The target is a DUF2787 domain-containing protein from Aeromonadaceae.

Target sequence: MSNRDIALNWQGLSLPVSRQLAVCLTDLLNGHHPAWPQARAVTMNFRDPDYGPESGGFHPVEIRLQRQGNLWSLVYITDFSYVGMGDYAELAKEVDFDFSSQEGLVAYAHVVPLSELGEFYELWEGNFLTYLSLGVYAITVATG

Starting binder sequence: NEIIRKLIKELADLLKEMQKRIKDDDDDDEESESLKKRYIEVLDELVDEVEDVDDDDDDEIKIYRAIIRLLIRLLQQLKKGIR

Backbone model:
């Protein structure tokens, strides 16, 4: 397998992460940061430039992966939304799938075991991949 | 909760079909409208089922309400049209 494909560590994943997600992330990494295979970690940020607290739009997403030997492990997938009003609105974690702690955060505050969110994750991932296919995000990649 | 889980699975299946049509650049408006209409119907049924639950303190129901909030984004996109 070429170094152009991200080789995920699928062992012990408690959520139904799809191969489609892995393919999409590989393509984005190759396009936005082609030296990614040499990094220790990558953080991908997905932003709708039109998203605002009053205008609405597509919520920001952040995905972090970390190298572990020859494989890459998901660290977290986070979905944000604005809370507050006007000049006081700030982005907050609305949902967090934390693979490192095996905890899920829902509705800003409810922490549950990650394994309880399998059906929710499948729907969340489906929405994310649909939005990604529609080209709604400006995407940035950082290493380290 | 079994009905809620079935509706969630049906929404997931509909999203997969929509993604395939977008990737294949398949702009058959009749099939796209049928999928969008069905998605909206199933989402409305899910909302009704979750709202009919009397126990607002049930952790599973709180999770389903969070799911519905996030899924409303796709409904907004469907109303704008996926062409």
């Amino acid at each position: 397998m070429s170094n152009r494909d991200i080789a995920l560590n699928w062992q012990g994943l408690s959520l139904p992460v799809s191969r489609q997600l892995a393919v999409c992330l590989t393509d984005l990494l190759n396009g936005h940061h082609p030296a990614w295979p040499q990094a220790r970690a990558v953080t991908m940020n997905f932003r709708d430039p039109d998203y605002g607290p009053e205008s609405g739009g597509f919520h920001p997403v952040e995905i972090r992966l970390q190298r572990q030997g020859n494989l890459w492990s998901l660290v977290y997938i986070t979905d944000f939304s604005y809370v507050g009003m006007g000049d006081y609105a700030e982005l907050a974690k609305e949902v967090d799938f934390d693979f490192s702690s095996q905890e899920g955060l829902v509705a800003y505050a409810h922490v549950v075991p990650l394994s309880e969110l399998g059906e929710f994750y499948e729907l969340w991932e489906g929405n994310f991949l649909t939005y990604l296919s529609l080209g709604v995000y400006a995407i940035t990649v950082a290493t380290g | 909760n079994e009905i809620i889980r079935k509706l969630i699975k049906e929404l997931a299946d509909l999203l997969k079909e929509m993604q395939k049509r977008i990737k294949d650049d398949d702009d058959d408006d009749e099939e796209s409208e049928s999928l969008k209409k069905r998605y909206i119907e199933v989402l409305d049924e899910l909302v009704d089922e979750v709202e009919d639950v009397d126990d607002d303190d049930d952790d599973e129901i709180k999770i389903y309400r969070a799911i519905i909030r996030l899924l409303i984004r796709l409904l907004q996109q469907l109303k704008k049209g996926i062409r």

Every structure and binding outcome here is computed rather than measured.

The first variant carries binder mutations K23->M, A66->G, I67->K and L74->M, and is predicted to bind far more loosely than the starting design, the initial reference. It yields no reliable pose. I67 lies against target F120, so lysine would bring a charge to an aromatic surface, while glycine may weaken helix 3. No single mutation can be blamed.

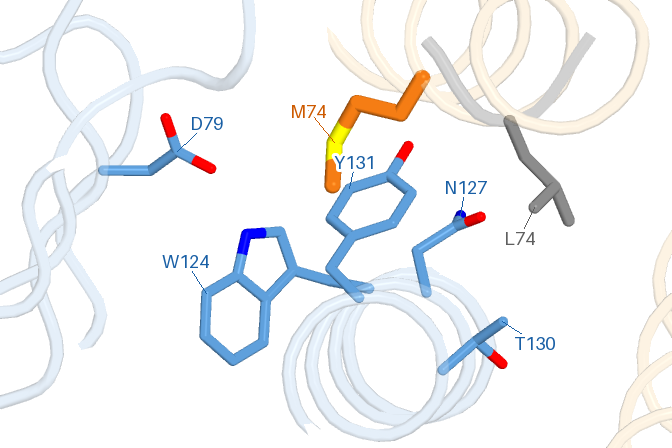
L74->M overlaid on the reference pose near target N127 and Y131, with the old side chain gray, the new one orange and target residues blue. Only one of the repeated predictions is pictured each time, with dashes for its possible hydrogen bonds; the description keeps to bonds found in a majority of the models.

With Y64->E, R69->Y, L74->R and Q77->Y, engagement with the target likely fades. The complex cannot be modelled with confidence. In the reference, L74 rests on target N127 and Y131, and Q77 on target F58; the larger replacements may fit poorly there. The reference stands.

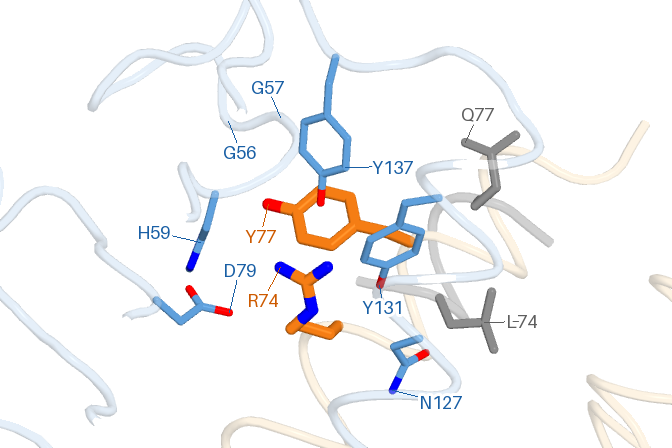
L74->R and Q77->Y overlaid on the reference pose near target H59, N127 and Y131.

The computed verdict on L78->V is greatly improved binding. L78, in helix 3, has no consistent target contact, and valine only grazes target Y131. Elsewhere, binder A66 now meets target F120. The smaller side chain may let the helix settle better, though the contacts hardly explain so large a gain. This variant becomes the reference.

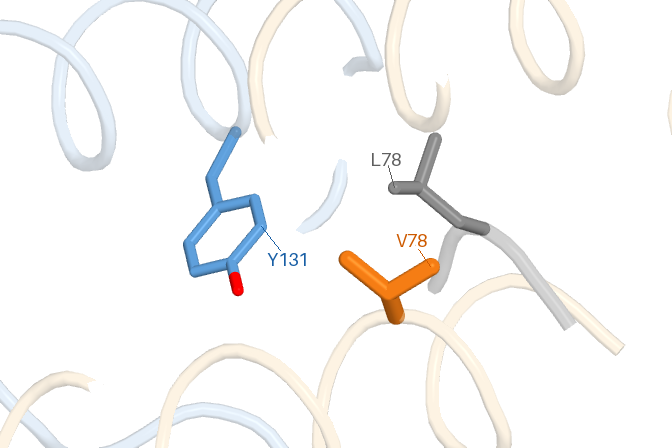
L78->V beside target Y131.

The predicted effect of I22->L is strongly unfavorable. I22, in helix 1, has no lasting target contact in the current reference, yet its isomer leaves no trustworthy pose. Interface contacts do not account for this, and isoleucine stays.

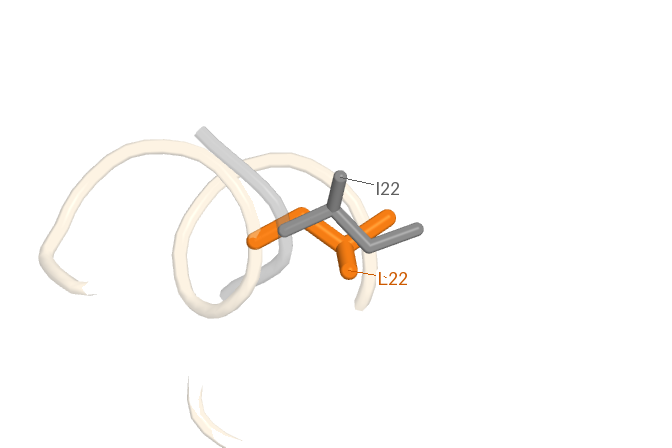
I22->L overlaid on the reference pose, with no target residue close enough to draw.

Combining A12->W, L15->Q, K62->H and R73->S probably gives much looser binding. W12 does pack against target E122 and L123, Q15 hydrogen-bonds to target N127, and H62 leans on target H110. Serine, however, gives up R73's salt bridges to target D79 and E94 and its hydrogen bond to target H59. That loss plausibly outweighs the additions, and the set is dropped.

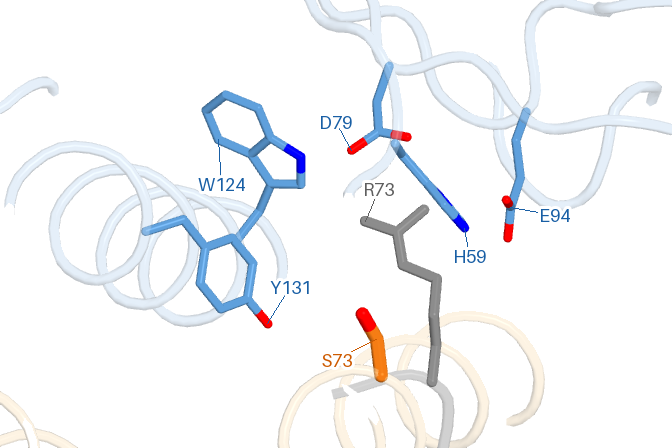
R73->S among target H59, D79, E94, W124 and Y131.

The K23->I variant's engagement likely falls sharply. K23, in helix 1, lies against target L134, and with isoleucine no dependable pose emerges. A hydrophobic residue would seem to suit that neighbor, so the contacts offer no explanation. The reference is unchanged.

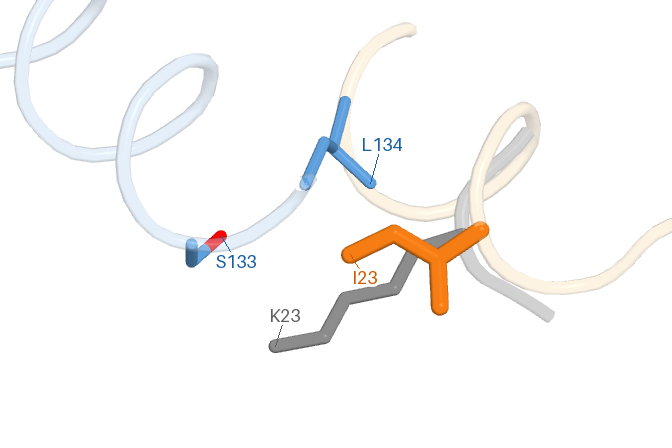
K23->I overlaid on the reference pose near target S133 and L134.

For Q19->N, K23->I, D59->I and I67->F together, the prediction is improved binding. N19 preserves the hydrogen bond to target N127 and the contact with target T130, which I23 also reaches. Binder D59 sits near the like charge of target E116; isoleucine removes that likely repulsion and meets target V112. F67 spreads beyond target F120 to E119 and L123, as suits an aromatic ring on a largely nonpolar patch. Credit cannot be divided, but the effect of K23->I evidently depends on context. All four mutations enter the reference.

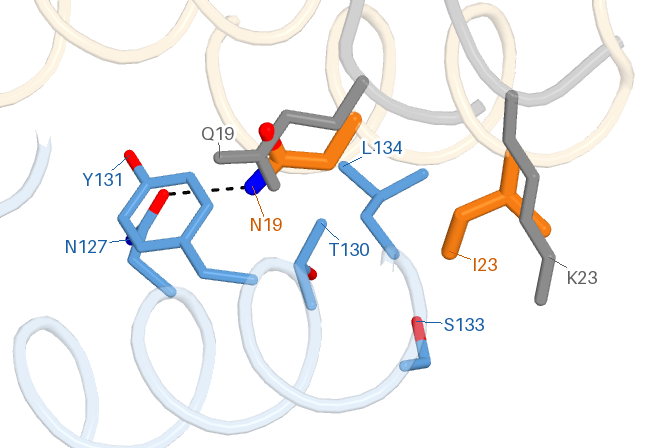
Q19->N and K23->I near target N127, T130 and L134.

The expected effect of F67->K is strongly unfavorable. The ring's packing against target E119, F120 and L123 gives way to an uncertain pose. Although E119 is acidic, this site appears to need hydrophobic bulk more than a complementary charge, consistent with the earlier variant carrying K67. Phenylalanine stays.

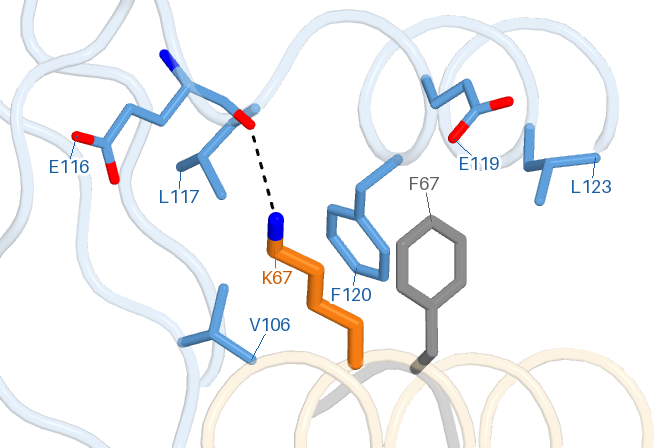
F67->K facing target E119, F120 and L123.

The pair I23->L and R83->Y is probably far looser than the reference. Position 23 shifts from target T130 to L134, while the terminal residue makes no stable contact in either form. Binder R69 also loses its packing on target Y108, and binder K80 on target F58. The binder may shift slightly as a whole, but the cause is unresolved. Neither mutation is kept.

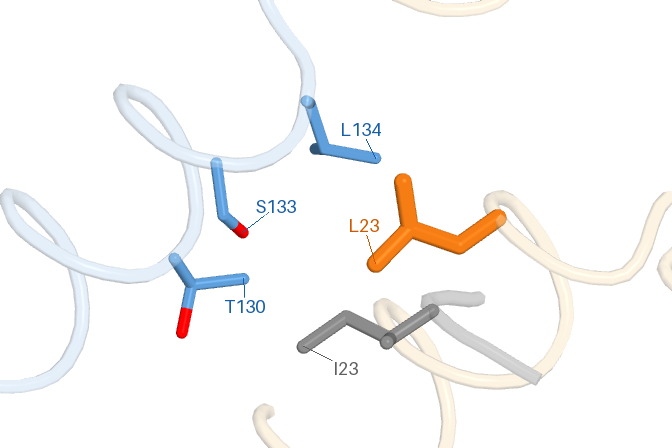
I23->L near target T130, S133 and L134.

With I63->L, F67->W, L70->S and R73->Q, engagement likely weakens greatly, and the pose becomes unreliable. These positions line the binding face of helix 3. Serine would remove L70's hydrophobic contact with target F120, L123 and W124, and glutamine cannot reproduce R73's salt bridges. Either could be costly, and the reference holds.

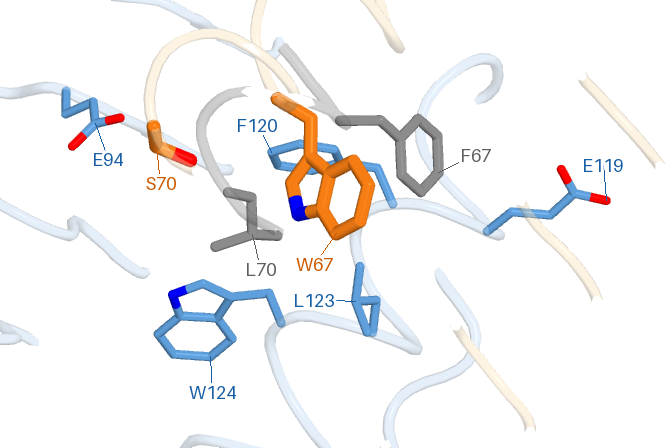
F67->W and L70->S overlaid on the reference pose near target F120, L123 and W124.

The modelled verdict on L15->N, A66->R, R73->Q and L74->I is much reduced binding. No convincing pose remains. A66 fits against target V106 and F120, where arginine is probably too large, and the charge at binder position 73 is again missing. These effects cannot be separated, and the variant is set aside.

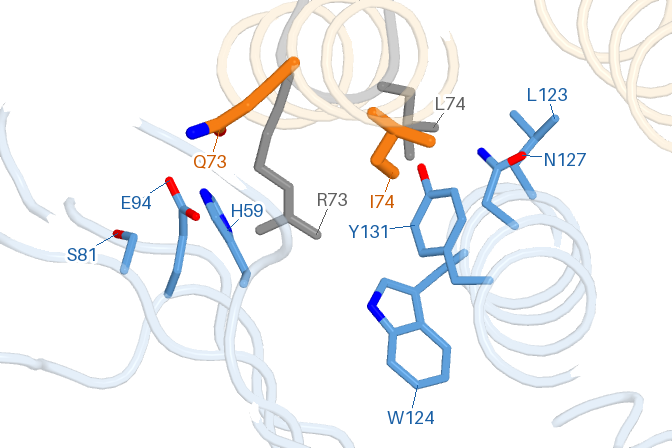
R73->Q and L74->I near target H59, E94, N127 and Y131.

F67->W with Q77->E has a strongly unfavorable predicted effect. Tryptophan reaches the same target residues as phenylalanine, while E77 exchanges a hydrogen bond to target Y131 for one to the backbone of target H59. Binder L70 and L71 lose touch with target L123, and binder L74 with target Y131. The larger ring may displace the helix, or the new charge may be unwelcome. Neither is retained.

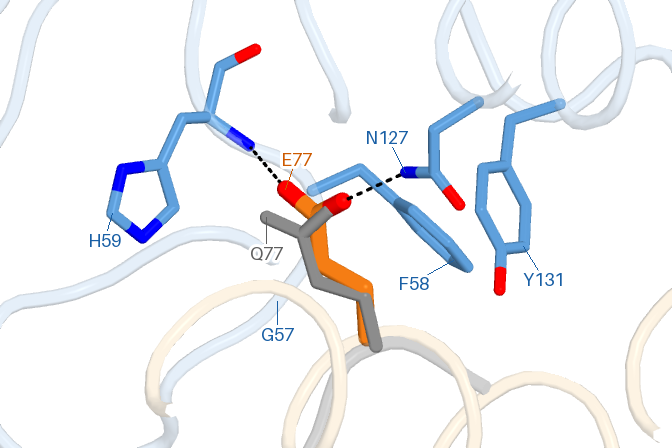
Q77->E near target F58, H59 and Y131.

R73->D alone probably makes binding far looser. Arginine hydrogen-bonds to target H59 and pairs with target D79 and E94; aspartate leaves no credible pose. A short acidic side chain would forfeit those salt bridges and face like charges. This isolated mutation supports the importance of R73, which stays.

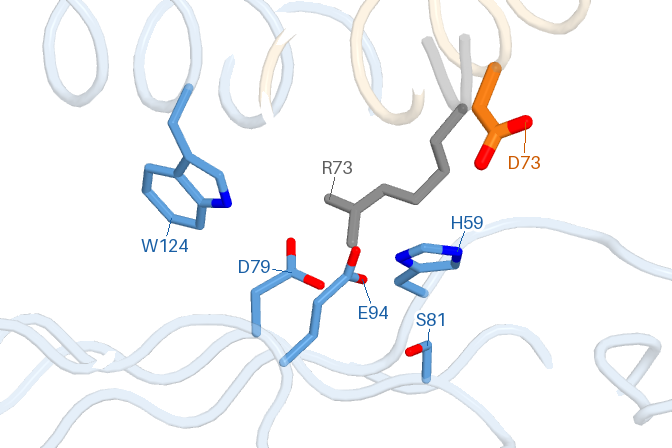
R73->D facing target H59, D79 and E94.

The variant with R69->L and R73->E likely loses much of its engagement, and its placement is uncertain. R69 also forms a salt bridge with target E94, besides lying against target A107 and Y108. Removing one positive charge and reversing the other presumably leaves this acidic patch without a partner. Both arginines remain.

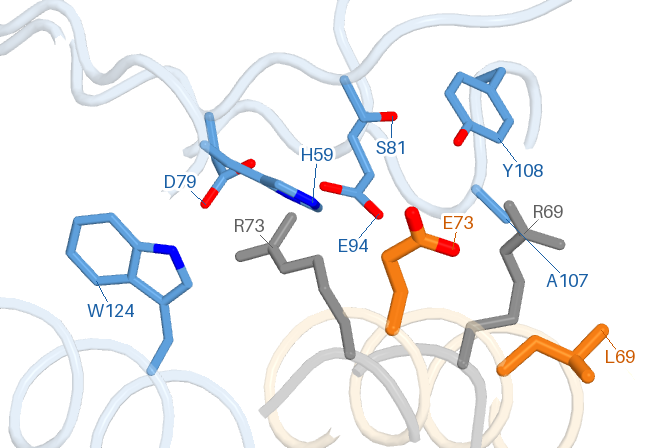
R73->E and R69->L near target D79, E94 and Y108.

The computed verdict on L74->Y and K80->Y is improved binding. Y74 keeps contact with target N127 and Y131, a polar and aromatic pair that may suit tyrosine, but leaves target L123. Y80 abandons lysine's contacts with target S55, G57 and F58. In helix 1, binder A12 and L15 now pack against target L123, and binder K16 pairs with target E122, although binder R5 loses its salt bridge to target E119. The gain may reflect better seating of both helices. This pair joins the reference.

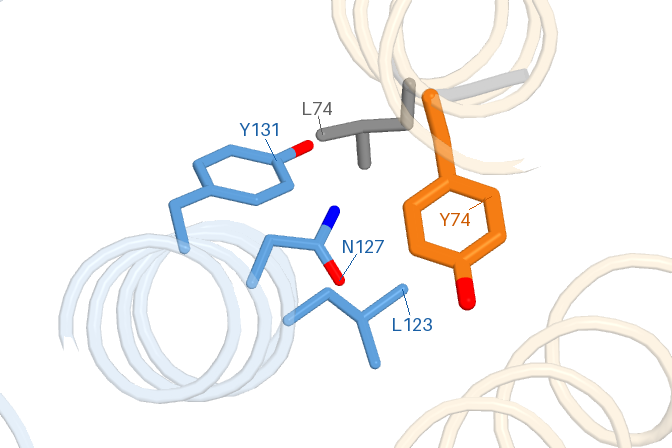
L74->Y near target L123, N127 and Y131.

The predicted effect of L71->F and G81->Y is essentially nil. Neither original residue consistently touches the target. F71 reaches target L123 and Y81 reaches target L134, but binder L15 loses its contact with L123. The added surface brings no clear benefit, so the reference stands.

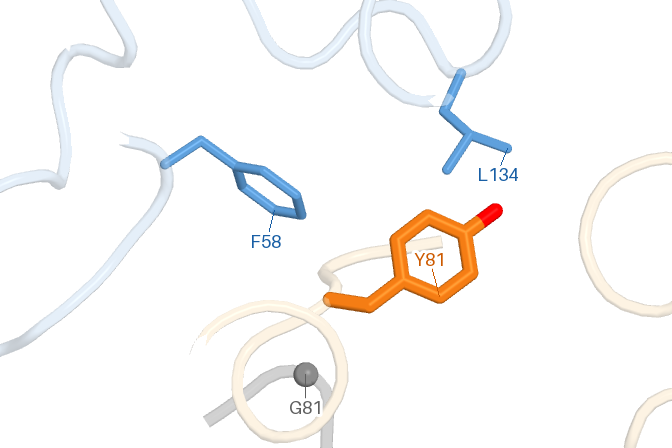
G81->Y near target F58 and L134.

L71->F alone is probably indistinguishable from the reference. The ring again meets target L123, as does binder K16, while binder L15 again withdraws from it. This looks like an exchange of contacts around an already covered residue. Leucine is kept.

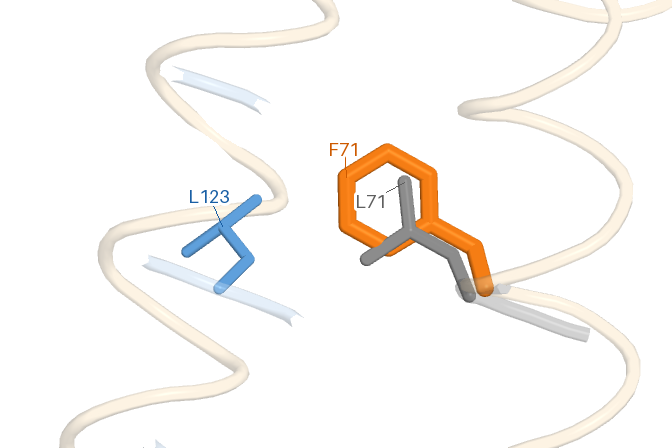
L71->F beside target L123.

The I63->V variant's engagement likely remains steady. Valine retains target L117 but gives up target E116, which binder I59 now contacts. The neighbor may compensate for the missing carbon, and the mutation is not carried forward.

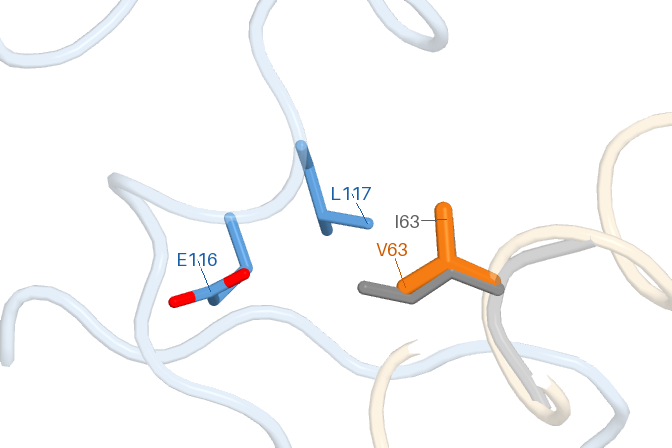
I63->V beside target E116 and L117.

The best design overall is the reference established by L74->Y and K80->Y, which also carries L78->V, Q19->N, K23->I, D59->I and I67->F. It has a confidently modelled interface and is predicted to bind far better than the start.

Final binder sequence: NEIIRKLIKELADLLKEMNKRIIDDDDDDEESESLKKRYIEVLDELVDEVEDVDDDDDIEIKIYRAFIRLLIRYLQQVKYGIR

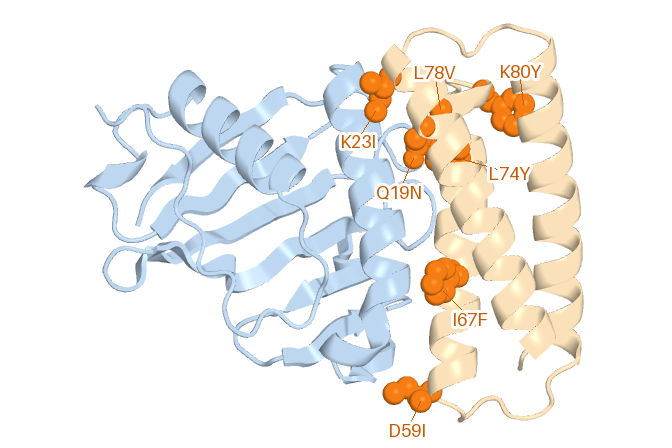
The final complex, with the target pale blue, the binder pale orange and side chains that differ from the start as orange spheres.

The predictions favor a hydrophobic face on binder helix 3: small A66 against target V106 and F120, with F67 and L70 covering target F120 and L123. Nonpolar I59 and I63 extend it to target V112 and L117, and valine is tolerated at 63. Beside this face, they favor long, positive side chains, R73 for target D79 and E94 and R69 for E94. Binder Y74 and Q77 meet target Y131, with Q77 supplying hydrogen bonds, and valine is preferred to leucine at binder position 78.

On helix 1, the favored design places A12 and L15 against target L123, K16 opposite target E122, an amide at 19 to hydrogen-bond with target N127, and isoleucines at 22 and 23 against target T130. Several of these choices arise only in combination, so their individual worth is uncertain.

The predictions argue against lysine at binder position 67, replacing R73, especially with an acid, and treating leucine and isoleucine as interchangeable at 22. Extra aromatic bulk at binder positions 71 and 81 offers no expected gain.